The binder covers a patch of a cupin type-2 domain-containing protein from Cyanobacteriota where several strands meet their neighbouring loops. The surface mixes nonpolar side chains with polar and charged groups and accessible stretches of backbone.

Target sequence: MAIMTPENTAIHWQEVIEYVPTGIKSKTLIEDGNCRYTLMSLSLGKAIAEHTNPRNATVNVIEGQGVFNLAGKEIGMEAGVFIFVPANTPHAIQSSTEFTFLLTLLEQKENTK

The starting design is a minibinder of 86 residues: SLAEEVMRALRRRFPEKGRFSRGEYPELRRLFKDAEEKLKERGLAKLGRRIAAAVNNLLDVYEENGFNNIARAQLRSLVSDVIAED

Predicted complex (target, then binder):
């Protein structure tokens, strides 16, 4: 269930960011039929192993440091880094500190018929 | 180790398998529920619930965000981390 509602339209990241001993915390902020906005937090030294997603995505780094591997290319992650992840492109994430980013899933393509 | 004992059902069901697809997530949930039951029988019910909850949460994250597979090593690391926090 999405955290943001008509009654809760603004947040401060530090009040929502949560790190867990299990390594990965996912909080859905906004979801509608076409887009999903999720706050992803990785504890120190954790990873999301290489995978793909059928939707275009963006990654907006909010705090901490890590490495993003996109189709074999390493991208240093820190606050202010913004990454476009094309649909069906292999990628992986490793944290080097406590690390939080905003994941946005976008509509990849439309059925023409 | 206790982590190895928890992972034993997974090793028996899937020897040598290093990654699991989304179609296999229901089986993973079932295997860790069985592990919870075994820990309960040993007087470790709280730990068993924490492990199963952590695994289910990780699988929920994967399903909700379109992550198409999960590594065995990632599951083992999670189990080890939960045990270490106990």
């Amino acid at each position: 269930m999405a955290i943001m509602t008509p009654e809760n339209t603004a947040i401060h990241w530090q009040e929502v960011i949560e790190y867990v001993p299990t390594g990965i915390k996912s909080k859905t902020l906004i979801e509608d039929g076409n887009c999903r906005y999720t706050l992803m937090s990785l504890s120190l030294g954790k990873a999301i192993a290489e995978h793909t997603n059928p939707r275009n995505a963006t990654v907006n780094v909010i705090e901490g440091q890590g490495v993003f591997n996109l189709a074999g290319k390493e991208i240093g992650m820190e606050a202010g880094v913004f990454i476009f992840v094309p649909a069906n492109t292999p990628h992986a994430i490793q944290s080097s500190t406590e690390f939080t980013f905003l994941l946005t899933l976008l509509e990849q393509k439309e059925n023409t018929k | 180790s206790l982590a190895e004992e928890v992972m034993r059902a997974l090793r028996r069901r899937f020897p040598e398998k290093g990654r699991f697809s989304r179609g296999e997530y229901p089986e993973l949930r079932r295997l860790f529920k069985d592990a919870e039951e075994k820990l309960k029988e040993r007087g470790l019910a709280k730990l068993g619930r924490r492990i199963a909850a952590a695994v289910n949460n990780l699988l929920d994250v994967y399903e909700e965000n379109g992550f198409n597979n999960i590594a065995r090593a990632q599951l083992r690391s999670l189990v080890s981390d939960v045990i270490a926090e106990d």

Its third helix lies across target Thr22, Ile24, Ser26 and Met40. The following loop reaches target His51 and Thr52, and the fourth helix meets target Lys46 and Ala47. Every structure and every effect on binding described here comes from computation, with none measured. Each candidate is made by applying script-chosen mutations to the best design so far.

## Candidate 1: Positions 67 and 82

In p.Phe67Tyr/p.Val82Tyr, the binder receives two tyrosines. Loop residue Phe67 rests against target Met40, Ile48 and His51, while Val82, in the fourth helix, has no lasting contact. The pair is predicted to impair binding and is dropped. No reliable pose emerges. A hydroxyl may be unwelcome in the largely nonpolar site around position 67, but either mutation could be responsible.

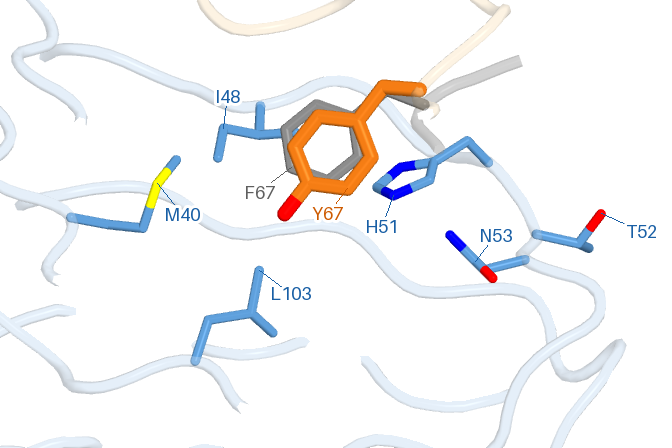
The site of p.Phe67Tyr, with the old side chain gray, the new one orange and target residues, including Met40, Ile48 and His51, blue. Only one of the repeated predictions is pictured each time, with dashes for its possible hydrogen bonds; the text counts only contacts that most of the models share.

## Candidate 2: Tyrosine at position 61

The mutation p.Val61Tyr enlarges a third-helix residue that sits against target Ile24, Ser26 and Met40. It is predicted to impair binding, so the starting design stays. The complex cannot be modelled with confidence; the ring is plausibly too large for the space valine occupies.

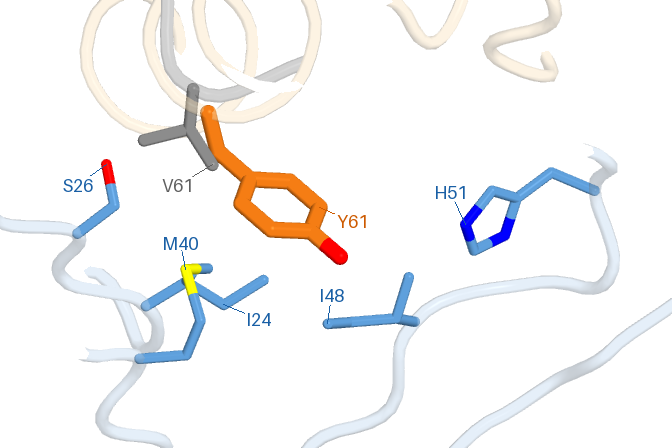
The mutation p.Val61Tyr beside target Ile24, Ser26 and Met40.

## Candidate 3: Lysine at position 19

Binder Arg19, in a loop, hydrogen-bonds to the backbone of target Glu50, and p.Arg19Lys preserves its positive charge. This is predicted to improve binding, giving a new best design so far. Lys19 forms a salt bridge with Glu50, and binder Asn69 gains a hydrogen bond to the backbone of target Thr52. The shorter side chain may place its charge better against the carboxylate.

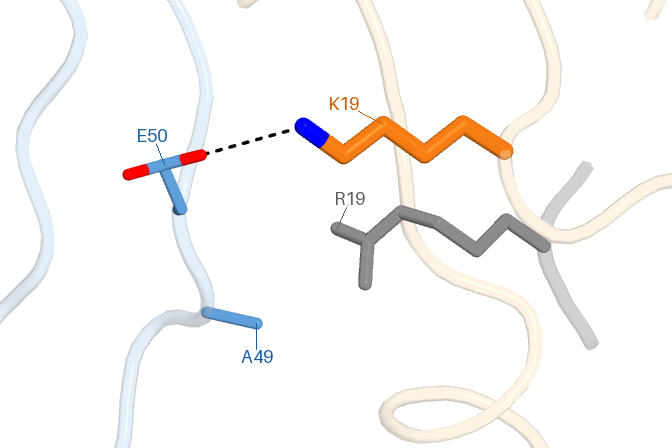
The mutation p.Arg19Lys near target Ala49 and Glu50.

## Candidate 4: Positions 19, 58 and 85

With p.Lys19Ile/p.Leu58Tyr/p.Glu85Asp, the binder exchanges the lysine paired with target Glu50, a leucine grazing target Ile24 and a glutamate lying against target Pro21. The set is predicted to impair binding and is discarded. Tyr58 meets Ile24 and hydrogen-bonds to the backbone of target Ala47, but Ile19 has no partner and Asp85 only brushes target Thr22. Losses that include the salt bridge probably outweigh the gains.

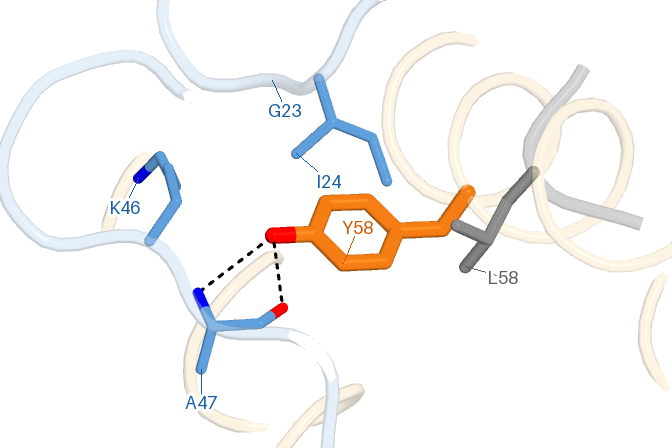
The mutation p.Leu58Tyr with target Ile24, Lys46 and Ala47.

## Candidate 5: Positions 58, 64 and 69

Next comes p.Leu58Pro/p.Glu64Tyr/p.Asn69His. Leu58 grazes target Ile24, Glu64 forms a salt bridge with target Arg36, and Asn69 contacts target His51 and Thr52. The combination is predicted to impair binding severely and is not kept. There is no dependable pose to inspect, though proline probably disturbs the third helix and tyrosine cannot retain the charge pair.

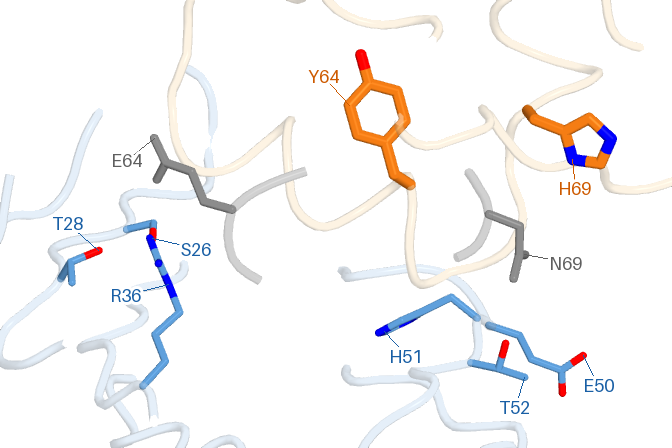
The mutations p.Glu64Tyr/p.Asn69His, laid onto the earlier design's pose, near target Arg36, His51 and Thr52.

## Candidate 6: Positions 26, 61, 71 and 81

In p.Pro26Asp/p.Val61Ile/p.Ala71Ser/p.Asp81Glu, the main interface residues affected are Val61, against target Ser26 and Met40, and Asp81, paired with target Lys46. Ala71 skims target Ala49, and Pro26 has no regular partner. This candidate is predicted to impair binding greatly and is rejected. Its placement is uncertain. An extra methylene at position 61 or 81 might spoil a close fit, but the effects cannot be separated.

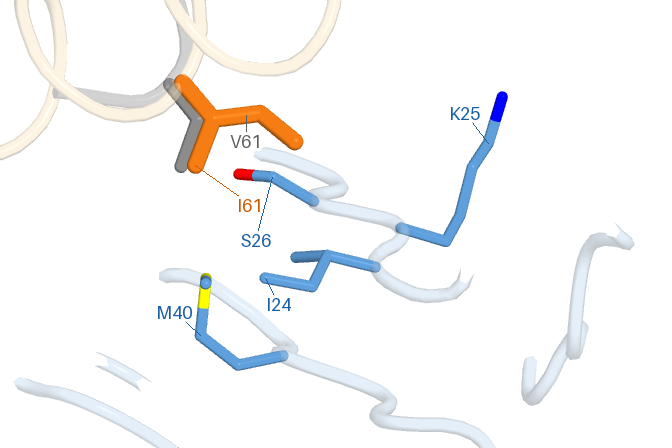
The mutation p.Val61Ile among target Ile24, Ser26 and Met40.

## Candidate 7: Glutamate at position 18

The mutation p.Gly18Glu alters a binder loop residue with no persistent target contact. It is predicted to impair binding, and glycine stays. Glu18 finds no partner either, while neighbouring Lys19 loses its salt bridge to target Glu50. The acid may compete for the lysine, or the loop may need glycine's flexibility.

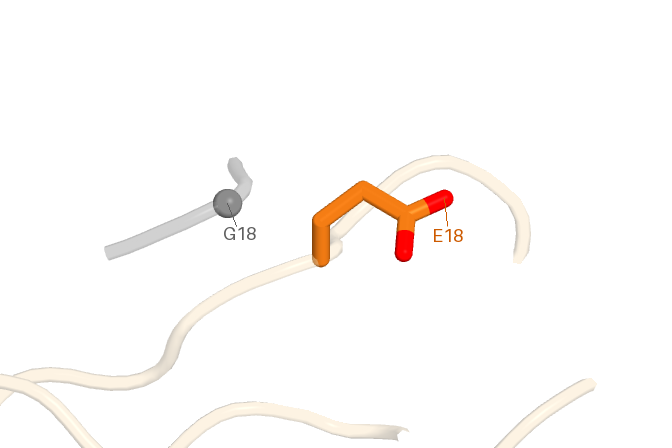
The site of p.Gly18Glu, with no target residue close enough to draw.

## Candidate 8: Positions 54 and 78

Both residues replaced in p.Ala54Tyr/p.Leu78Ile touch target Thr22, from the third and fourth helices respectively. The pair is predicted to improve binding and is carried forward. Tyr54 covers target Pro21 and Thr22 and hydrogen-bonds to the Pro21 backbone, whereas Ile78 has no stable contact. Binder Asn57 adds hydrogen bonds to Thr22 and the backbone of target Ile24. Aromatic rings stack well on proline, which may contribute, although neither mutation is tested alone here.

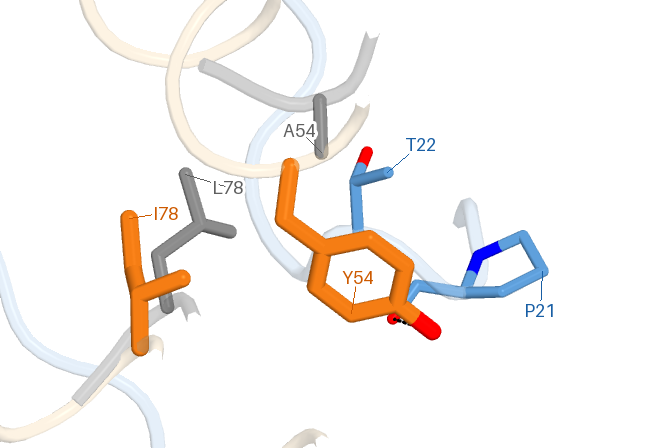
The mutations p.Ala54Tyr/p.Leu78Ile beside target Pro21 and Thr22.

## Candidate 9: Threonine at position 61

Binder Val61 now rests on target Ile24 and Ser26, and p.Val61Thr swaps one of its methyl groups for a hydroxyl. The change is predicted to impair binding sharply and is set aside. No trustworthy pose results. In this sequence context, the hydroxyl may lose contact with water without finding a compensating partner.

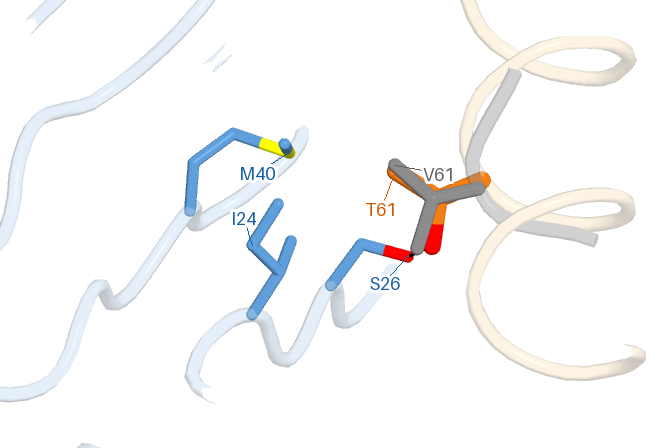
The mutation p.Val61Thr with target Ile24, Ser26 and Met40.

## Candidate 10: Valine at position 69

The loop mutation p.Asn69Val removes an amide from a residue that touches target His51 and hydrogen-bonds to both backbone and side chain of target Thr52. Predicted to impair binding strongly, it is not adopted. The binder cannot be placed reliably, but valine's side chain forms no hydrogen bonds, and this version of the interface may depend on them.

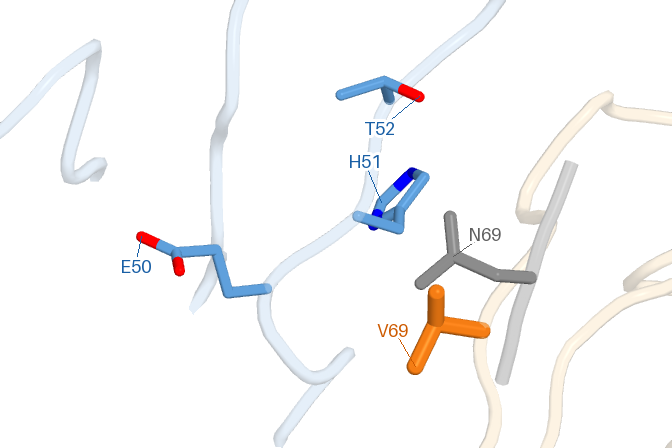
The mutation p.Asn69Val near target Glu50, His51 and Thr52.

## Candidate 11: Positions 61, 69 and 74

The two preceding mutations join a third in p.Val61Thr/p.Asn69Val/p.Gln74Glu. Val61 and Asn69 have the contacts just described. Gln74, in the fourth helix, lies against target Ile48 and Ala49 and hydrogen-bonds to the backbone of Ala47 and Ala49. Together the mutations are predicted to improve binding, and all enter the best design so far.

Thr61 touches target Ile24, Val69 touches target His51, and Glu74 lies along Ala47 to Ala49, keeping the Ala49 hydrogen bond. Binder Tyr62 now bonds to the Ala47 backbone. The interface may have settled differently, but the contacts do not fully explain why two individually harmful mutations are accepted in this company.

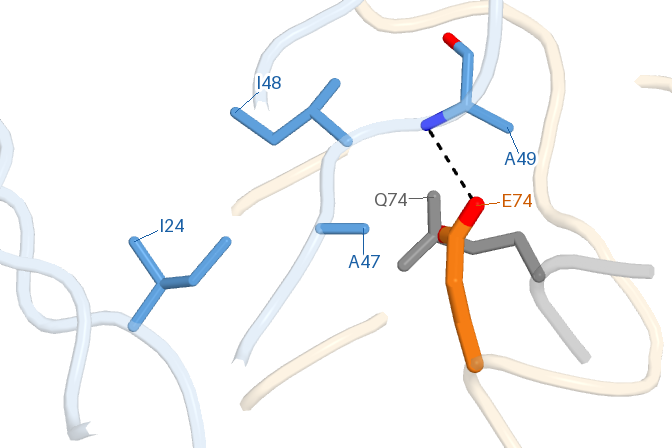
The mutation p.Gln74Glu alongside target Ala47, Ile48 and Ala49.

## Candidate 12: Positions 67 and 82 revisited

In p.Phe67Ile/p.Val82Leu, the phenylalanine being replaced spans target Met40, Ile48, His51 and Leu103, and the valine just reaches target Thr22. The pair is predicted to impair binding markedly and is dropped. Leu82 settles against Thr22, but Ile67 retains only Ile48 and His51, and binder Tyr54 loses target Pro21. Reduced nonpolar coverage may be costly in this background.

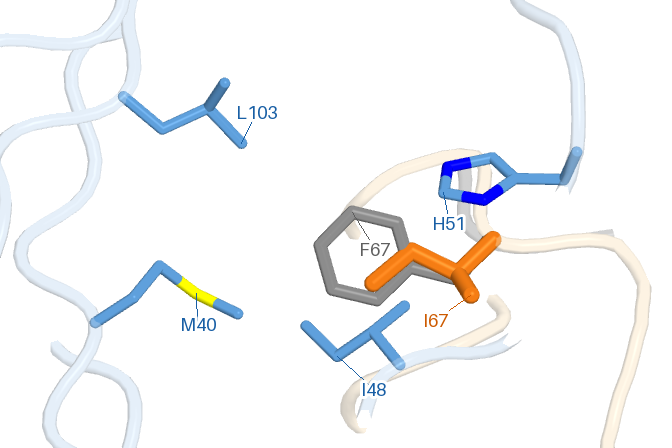
The mutation p.Phe67Ile among target Met40, Ile48, His51 and Leu103.

## Candidate 13: Positions 9, 52 and 82

The set p.Ala9Leu/p.Ala52Asn/p.Val82Leu changes two helical alanines without lasting target contacts, plus the valine that grazes target Thr22. It is predicted to leave binding about the same, so the best design so far stands. Leu82 again meets Thr22, while Leu9 and Asn52 remain unengaged. Leucine seems tolerable here, which points tentatively to position 67 for the preceding loss.

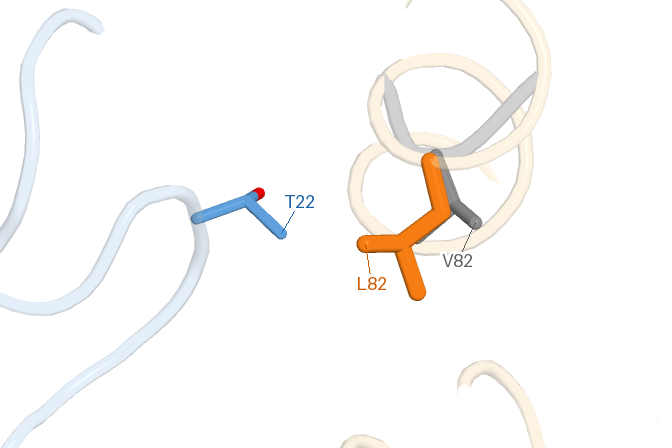
The mutation p.Val82Leu next to target Thr22.

## Candidate 14: Positions 54, 66, 74 and 78

The mutations p.Tyr54Val/p.Gly66Tyr/p.Glu74Trp/p.Ile78Pro range across the interface. Tyr54 covers target Pro21 and Thr22, Gly66 skims target His51 and Asn53, Glu74 follows target Ala47 to Ala49, and Ile78 now touches Thr22. They are predicted to impair binding severely and are discarded. No convincing complex forms in the model; a proline within a helix, crowding by large rings and removal of Tyr54 are all possible causes.

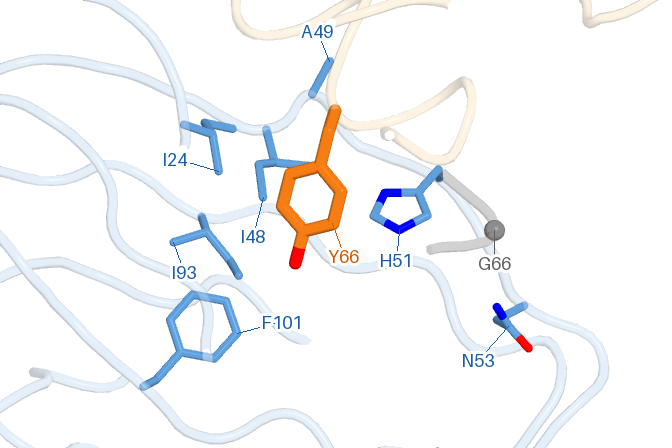
The mutation p.Gly66Tyr, laid onto the earlier design's pose, near target Ile48, His51 and Asn53.

## Candidate 15: Alanine at position 54

The reversion p.Tyr54Ala removes the ring lying over target Pro21 and Thr22. It is predicted to impair binding greatly, so tyrosine remains. The pose becomes uncertain. Since alanine made contact in the starting design, the interface appears to have grown dependent on the larger side chain as other positions changed.

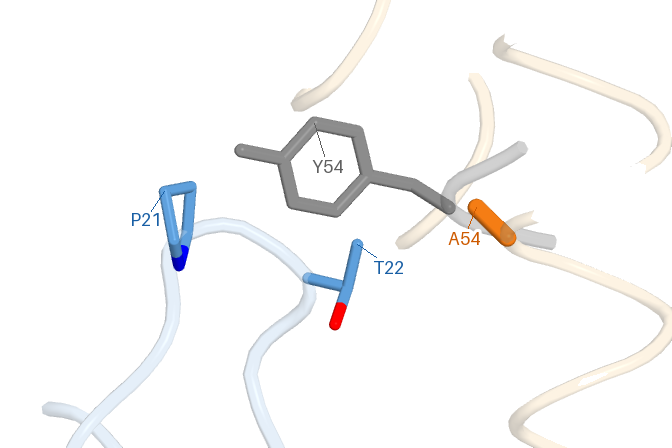
The mutation p.Tyr54Ala beside target Pro21 and Thr22.

## Candidate 16: Positions 8, 67, 72 and 82

In p.Arg8Glu/p.Phe67Ile/p.Arg72Pro/p.Val82Leu, the pair from candidate 12 is joined by mutations of two helical arginines lacking stable target contacts. Phe67 still spans target Met40, Ile48, His51 and Leu103, and Val82 grazes target Thr22. This set is predicted to improve binding and becomes the best design so far.

Ile67 and Leu82 make the same contacts as in candidate 12, and neither Glu8 nor Pro72 engages the target. Binder Tyr62 gains contact with target Ile24 and Ile48, and Lys19 bonds to the backbone of target Glu50. The arginine replacements evidently matter, perhaps through overall charge or the shape of the fourth helix's start, but their direct contacts offer no explanation.

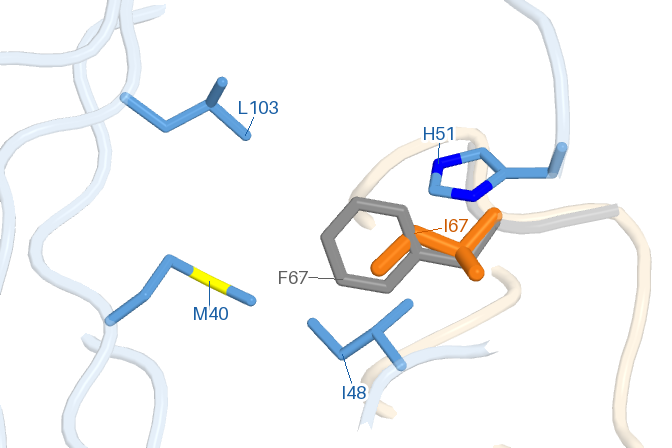
The mutation p.Phe67Ile in this candidate, with target Met40, Ile48, His51 and Leu103.

## Candidate 17: Positions 64 and 67

The pair p.Glu64Gln/p.Ile67Ser alters a glutamate whose backbone hydrogen-bonds to target Arg36 and an isoleucine resting on target Ile48 and His51. It is predicted to impair binding heavily and is rejected. Without a reliable pose the cause is uncertain, but serine is probably too small and polar for this site, and the lost charge may also count.

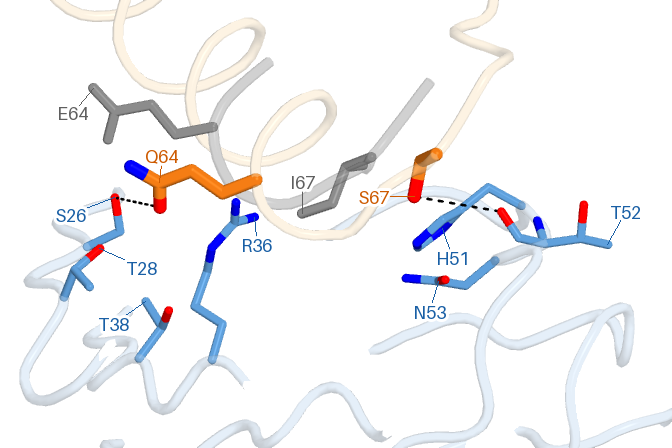
The mutations p.Glu64Gln/p.Ile67Ser near target Arg36, Thr38 and His51.

## Candidate 18: Positions 54, 77 and 78

In p.Tyr54Ser/p.Ser77Glu/p.Ile78His, the outgoing tyrosine covers target Pro21 and Thr22, the serine hydrogen-bonds to target Lys46, and the isoleucine touches target Gly23. The candidate is predicted to impair binding substantially and is not kept. His78 reaches Thr22, but Ser54 only brushes it, and Glu77 forms no lasting pair with Lys46 despite its charge. Losing the ring is a likely contributor, given the alanine result.

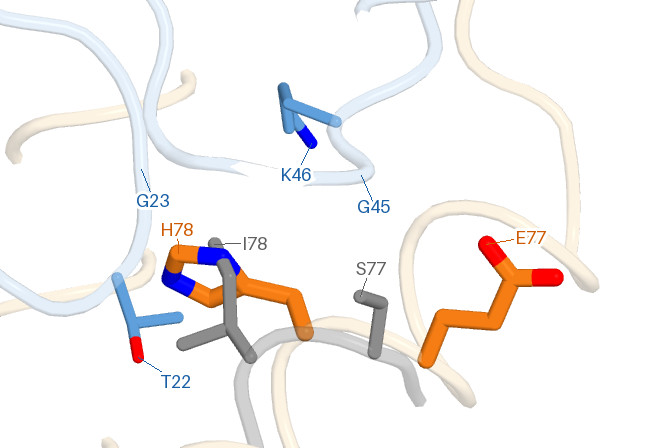
The mutations p.Ser77Glu/p.Ile78His with target Thr22, Gly23 and Lys46.

## Candidate 19: Histidine at position 81

The mutation p.Asp81His replaces a fourth-helix residue that hydrogen-bonds to target Thr22 and forms a salt bridge with target Lys46. It is predicted to impair binding strongly, and aspartate stays. His81 leans on target Pro21 and Thr22 but makes neither polar interaction, and binder Tyr54 loses Pro21. Histidine probably both forfeits the charge pair and displaces the tyrosine.

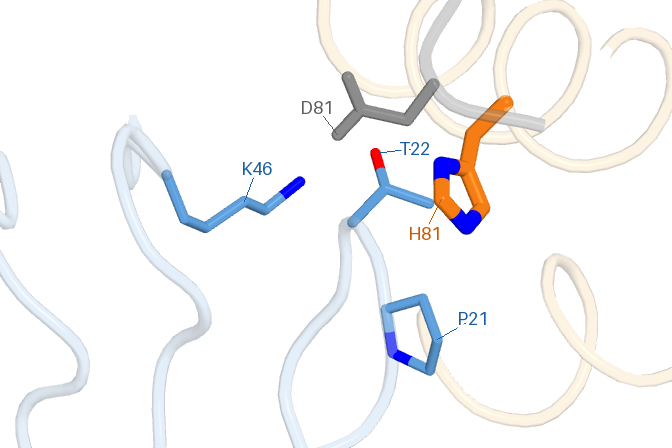
The mutation p.Asp81His beside target Pro21, Thr22 and Lys46.

## What the target wants from a binder

The best design overall is candidate 16, with a confidently modelled interface and predicted binding far better than at the start: SLAEEVMEALRRRFPEKGKFSRGEYPELRRLFKDAEEKLKERGLAKLGRRIAAYVNNLLDTYEENGINVIAPAELRSIVSDLIAED

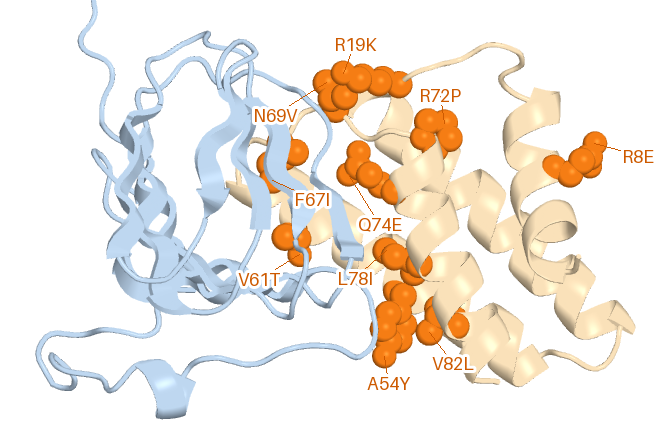
The final complex, with the target pale blue, the binder pale orange and side chains that differ from the start as orange spheres.

The predictions favor a tyrosine at binder position 54 over target Pro21 and Thr22, and a short acid at 81 between Thr22 and target Lys46. They also favor lysine at 19 near target Glu50, with glycine before it. Single mutations support each of these choices.

In the modelled interface, binder Leu58, Tyr62, Ile67 and Val69 supply nonpolar surface to target Ile24, Ile48 and His51. Position 67 appears to need a hydrophobic side chain, with the choice of phenylalanine or isoleucine depending on the remaining sequence. Around this centre, binder Asn65, Glu74 and Ser77 hydrogen-bond to target Thr38, the Ala49 backbone and Lys46 respectively.

The predictions disfavor a large ring at 61, shrinking Tyr54 and replacing Asp81 with histidine. Less directly, they argue against serine at 67 and proline at helical positions 58 or 78, although proline is accepted at 72, where a helix begins. Thr61, Val69 and Ile67 are favored only in particular combinations, so they are best carried over with the mutations that accompany them.